The starting design is a helical minibinder of 112 residues, set against human Mucin-6 (MUC6). All structures and changes in binding described here come from computation, not experiment.

Target sequence: GHCSLEGGSFVTTFDARPYRFHGTCTYILLQSPQLPEDGALMAVYDKSGVSHSETSLVAVVYLSRQDKIVISQDEVVTNNGEAKWLPYKTRNITVFRQTSTHLQMATSFGLELVVQLRPIFQAYVTVGPQFRGQTRGLCGNFNGDTTDDFTTSMGIAEGTASLFVDSWRAGNCPAALERETDPCS

Starting design: DIREEVKKLLEEARKLIEEAKKAGDLEAIRLLFEAVWTLIEALKTGDPEKISEALLKVSEALIEAAEKLGDPEAVEKLLEAQELLRKALEENNPELIKEAIKLIKEAAELLG

Helix 2 supplies most of the interface. Its Leu26, Arg30 and Phe33 cover a largely nonpolar surface that includes target Ile28, Met42, Leu63 and Trp168, while its Trp37 rests against target Pro33, Gln134 and Arg136. Binder Arg14, Val36 and Ile40 gather around target Met154. From helix 3, Lys57 forms a salt bridge with target Asp38, and Glu60 and Glu64 pair with target Arg65.

Problem 1. What follows from the binder swaps Lys22Asn, Phe33His, Val36Ser and Trp37Glu?

Solution. The modelled interface deteriorates sharply. Three nonpolar side chains on helix 2 become polar or charged, which probably removes the packing against target Trp168, Met154 and Pro33. The binder can no longer be placed reliably, so its new contacts are unknown, and no single swap can be blamed. The start remains the working design.

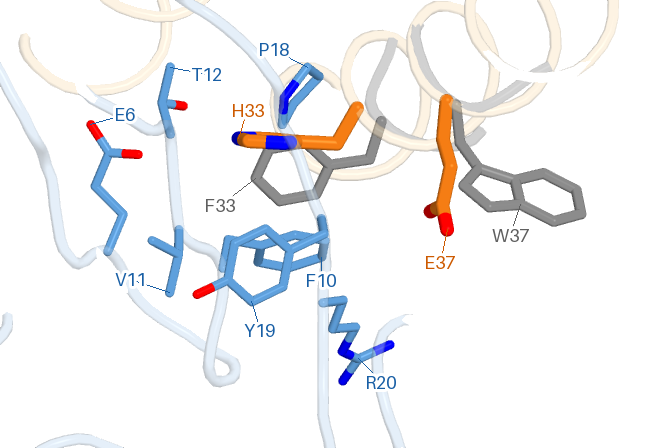
Phe33His and Trp37Glu near target Phe10, Tyr19 and Arg20, with the old binder laid onto the new pose, old side chains in gray, new ones in orange and target residues in blue. The close-ups each come from a single predicted structure, whose polar contacts are dashed; some don't hold up in repeat predictions, and the text doesn't count them.

Problem 2. How does the design fare with Ile29Val and Glu41Leu, both on helix 2?

Solution. It ranks lower. The shorter Val29 still meets target Ala170, while Leu41 gives up a glancing contact with target Arg136. Binder Trp37 also shifts from target Pro33 and Gln134 toward Thr151 and Ser153. That shift, or losing an acid near an arginine, may explain the cost.

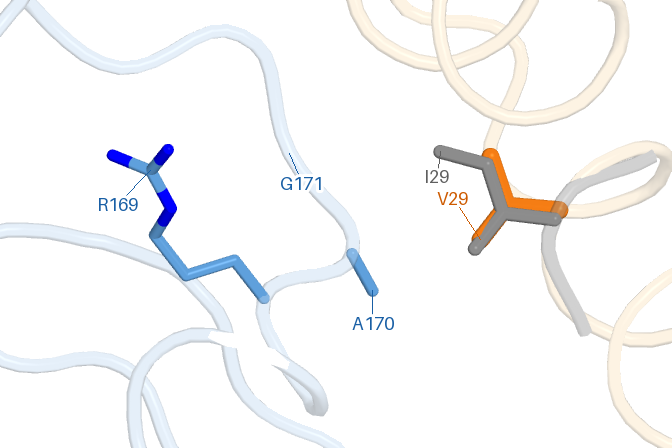
Ile29Val beside target Arg169, Ala170 and Gly171.

Problem 3. What if Ile29Val is paired with Ile40Phe?

Solution. Predicted affinity decreases greatly. Both positions keep their target partners, Ala170 and Met154 respectively, so the contacts offer little explanation. A bulky, rigid ring may fit beside Met154 less comfortably than isoleucine does.

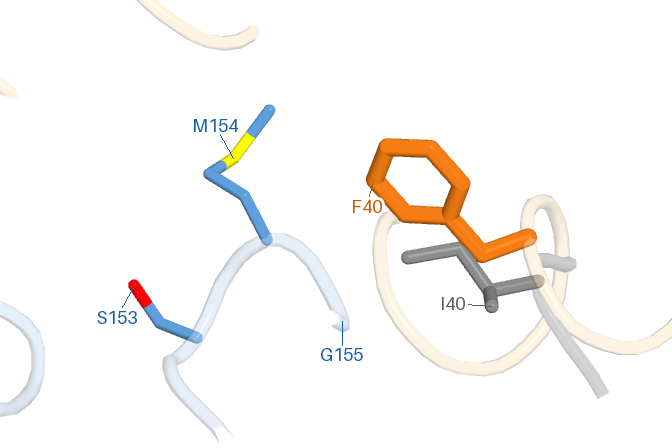
Ile40Phe beside target Ser153, Met154 and Gly155.

Problem 4. What do Lys21Arg, Ile29Val, Lys57Arg and Val58Ile do together?

Solution. The modelled interaction gets slightly stronger, and all four swaps enter the working design. On helix 1, Arg21 adds hydrogen bonds to the backbone of target Ser167 and Arg169, though it stays near the latter's positive charge. Val29 still touches target Ala170, Arg57 keeps the bridge to target Asp38, and position 58 stays off the interface. The new hydrogen bonds may help, but their effect is not isolated.

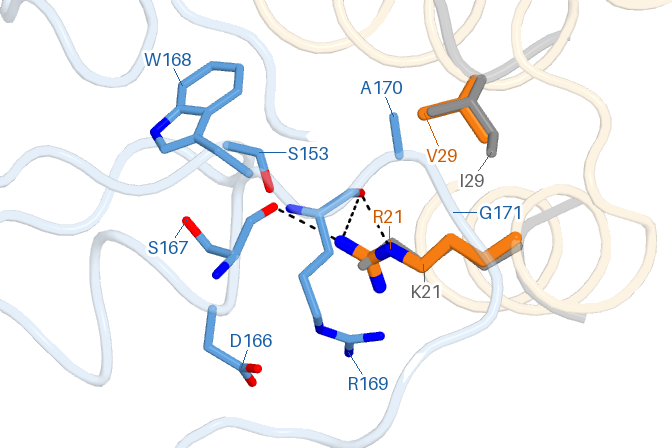
Lys21Arg and Ile29Val near target Ser167, Arg169 and Ala170.

Problem 5. What is the effect of Arg14Val, Lys22Ser, Val29Met and Val36Asp?

Solution. The set is predicted to destabilize the complex severely, and no dependable binding arrangement emerges. Binder Arg14 and Val36 both lie against target Met154 in the working design. Shortening one and charging the other plausibly spoils that patch, since burying an unpaired carboxylate is costly. The swaps near target Asn172 and Ala170 may also contribute.

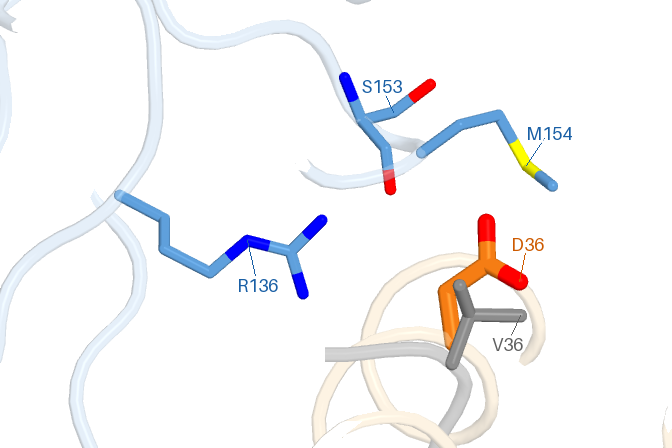
Val36Asp with target Arg136, Ser153 and Met154.

Problem 6. How does helix 2 respond to Arg30Gln, Trp37Ser and Glu41Asp?

Solution. The modelled interaction gets weaker. Ser37 gains a hydrogen bond and Asp41 a salt bridge, both to target Arg136. However, Gln30 no longer reaches target Met42, Leu63 or Ser64, Ser37 leaves target Pro33, and binder Arg57 loses its bridge to target Asp38. The added polar contacts apparently cannot repay the loss of broad packing and that bridge.

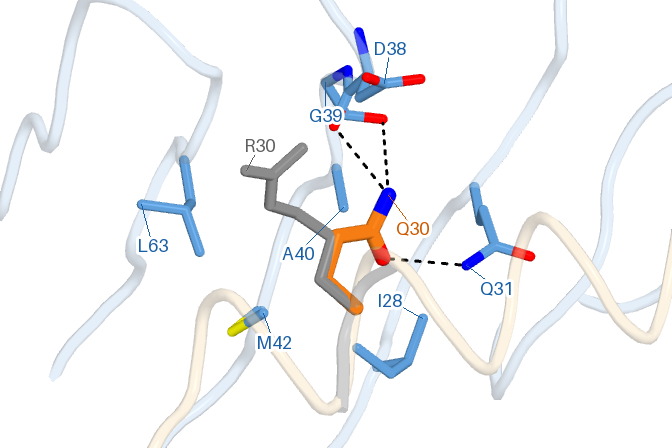
Arg30Gln among target Gln31, Asp38, Ala40, Met42 and Leu63.

Problem 7. What happens when Arg21Lys, Arg57Lys and Ile58Val restore three starting residues, alongside Leu62Phe on helix 3?

Solution. Predicted affinity increases slightly, giving a working design that differs from the start only by Ile29Val and Leu62Phe. Lys21 loses hydrogen bonds to target Ser167 and Asn172 but settles against Ala170 and Gly171, and Lys57 keeps its salt bridge. Binder Phe33 gains contact with target Arg169 and Ala170. Phe62 has no lasting contact with the target, so any contribution is probably indirect, perhaps through packing between helices.

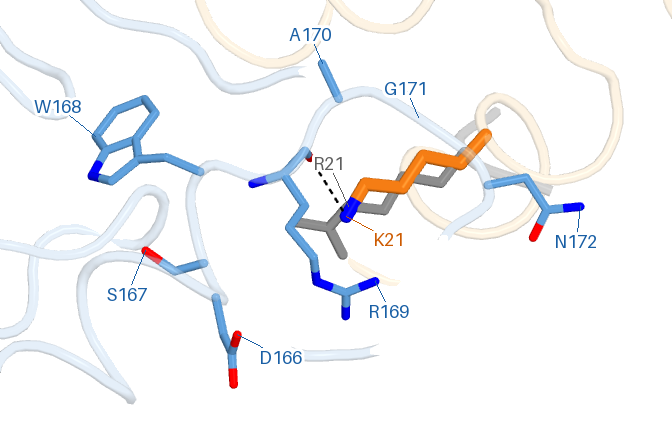
Arg21Lys beside the target stretch from Asp166 to Asn172.

Problem 8. Where do Glu27Arg and Phe62Leu leave the design?

Solution. The variant ranks slightly lower. Whereas Glu27 only grazes the target, Arg27 lies against target Leu63 and Arg65 and hydrogen-bonds to the backbone of Ser64. Meanwhile, binder Leu26 loses target Leu63, and binder Arg30 loses target Met42 and a hydrogen bond to Gln31. These losses may offset the gain, and either swap could cause them.

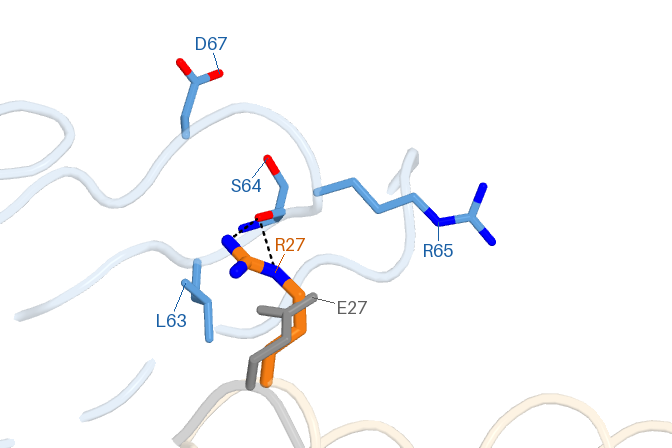
Glu27Arg near target Leu63, Ser64 and Arg65.

Problem 9. What does Glu34Gln do alone?

Solution. Predicted affinity is essentially unchanged, and the swap is not kept. Glutamine removes a negative charge from helix 2 beside target Asp38 and rests against that residue and target Gln31. Relieving repulsion looks attractive, but here it brings no clear benefit by itself.

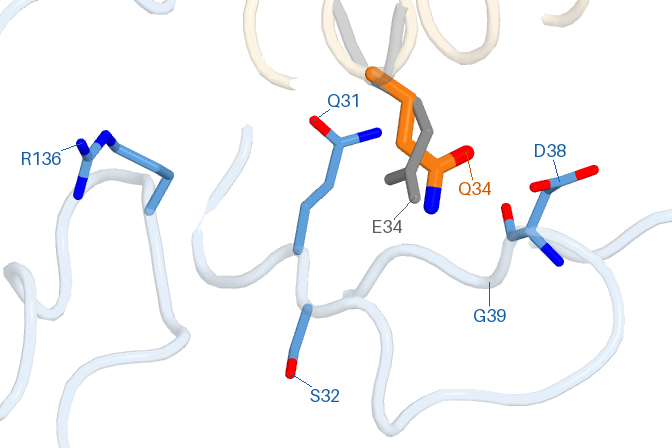
Glu34Gln near target Gln31 and Asp38.

Problem 10. What about Glu5Leu on helix 1?

Solution. The design ranks about the same, and Glu5 stays. Neither side chain engages the target, which fits the outcome. Binder Trp37 picks up contacts with target Gln31 and Thr135, as it also does in the previous trial, without evident benefit.

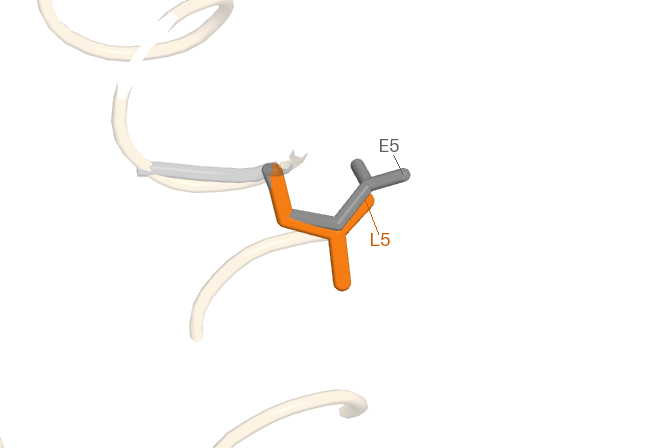
Glu5Leu, with no target residue close enough to be drawn.

Problem 11. How do Lys22Arg and Phe62Leu affect the complex?

Solution. The modelled interface deteriorates. Arg22 turns a faint contact with target Asn172 into a backbone hydrogen bond, and target Arg65 exchanges binder Glu60 for Glu64 as its salt-bridge partner. Neither change clearly explains the decline. Removing Phe62 again accompanies a lower rank, which suggests that the ring matters.

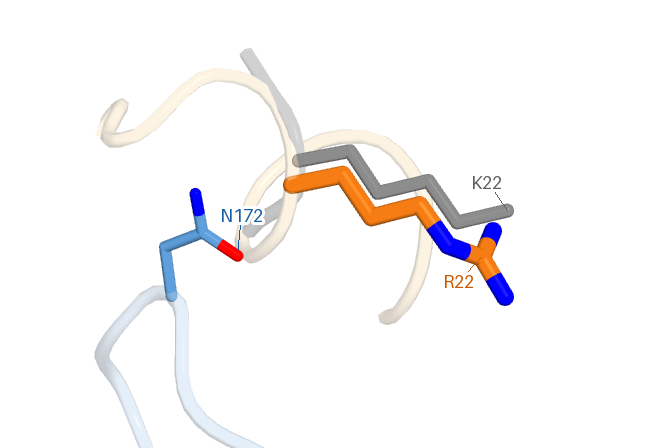
Lys22Arg beside target Asn172.

Problem 12. What results from combining Glu27Gln with Glu34Gln?

Solution. The modelled interface improves, and both swaps join the working design. Gln27 sits against target Leu63 and hydrogen-bonds to the backbone of target Ser64, using an amide donor that glutamate lacks. Gln34 meets target Asp38 without charge repulsion. Because Glu34Gln alone changes little, the gain probably comes from Gln27, by itself or in cooperation with Gln34.

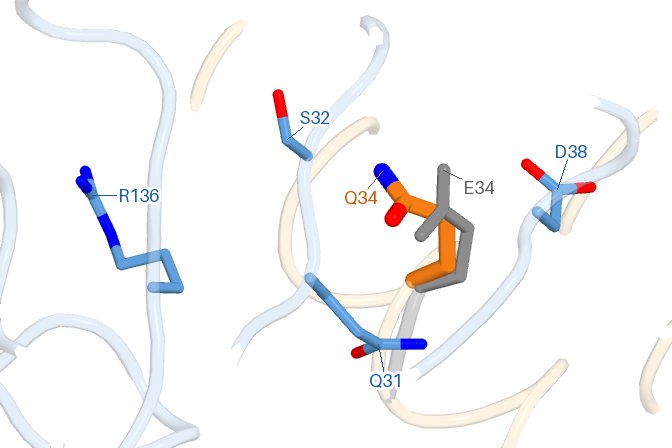
Glu34Gln with target Gln31, Ser32, Asp38 and Arg136.

Problem 13. What difference does Gln34Thr make?

Solution. The modelled interaction holds about steady, and the working design keeps Gln34. Threonine maintains contact with target Asp38 and adds a hydrogen bond to target Gln31, while binder Glu41 loses a salt bridge to target Arg136. Position 34 seems to tolerate either neutral polar side chain.

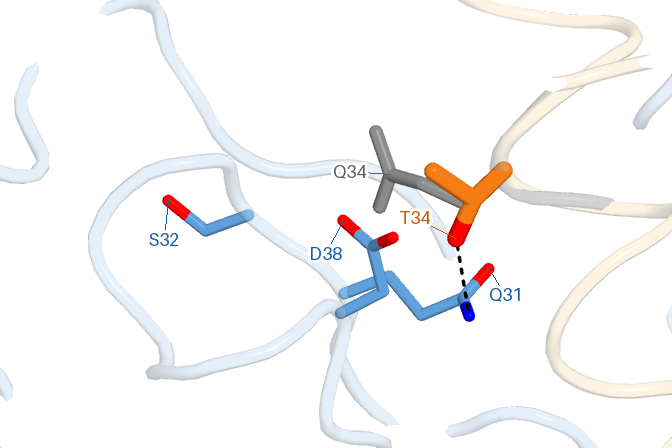
Gln34Thr near target Gln31, Ser32 and Asp38.

Problem 14. What if Gln34Thr comes with Gln27Glu and Phe62Leu?

Solution. Predicted affinity decreases steeply. Glu27 still touches target Leu63 but loses the hydrogen bond to Ser64, and Thr34 bonds to target Gln31 while leaving Asp38. Since Gln34Thr alone is tolerated, the likelier causes are the loss of Gln27, of Phe62, or of both.

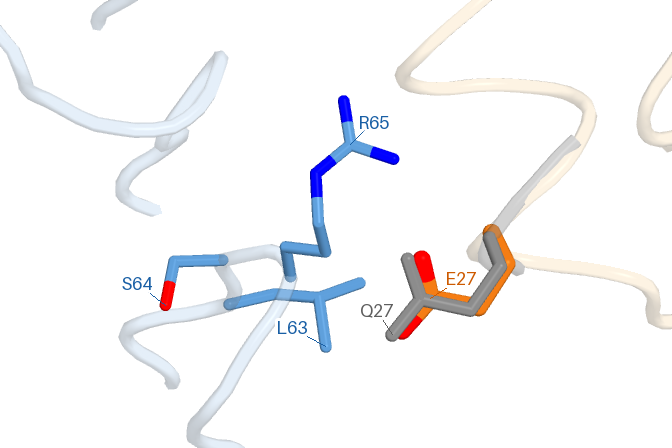
Gln27Glu beside target Leu63, Ser64 and Arg65.

The best design overall comes from trial 12. It carries Glu27Gln, Ile29Val, Glu34Gln and Leu62Phe, ranks far higher than the start, and has a confidently predicted interface.

Final design: DIREEVKKLLEEARKLIEEAKKAGDLQAVRLLFQAVWTLIEALKTGDPEKISEALLKVSEAFIEAAEKLGDPEAVEKLLEAQELLRKALEENNPELIKEAIKLIKEAAELLG

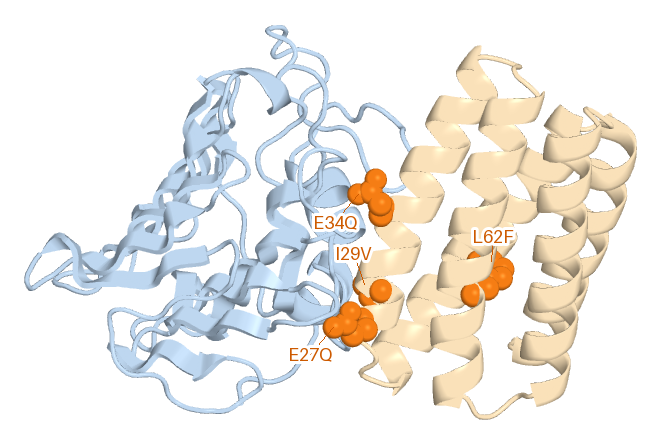
The whole final complex, with the target in pale blue, the binder in pale orange and side chains that differ from the start as orange spheres.

Against this face of MUC6, the predictions favor a helix that packs broadly. On the binder, that means Leu26 and a long Arg30 around target Leu63, a nonpolar residue such as Val29 at target Ala170, and aromatic Phe33 and Trp37 at target Trp168 and Pro33 respectively. Aliphatic Val36 and Ile40, together with Arg14, suit target Met154.

Around this core, the predictions favor a neutral hydrogen-bond donor at binder position 27 for the backbone of target Ser64, and accept glutamine or threonine at 34. Binder Glu41, Lys57 and Glu60 complement target Arg136, Asp38 and Arg65. Phe62 appears worth keeping, although no trial isolates it. The changes to avoid, judging from swaps made in combination, are polar or charged replacements in the nonpolar core, a large ring at 40, and shorter side chains at 30 and 37 that trade packing for hydrogen bonds.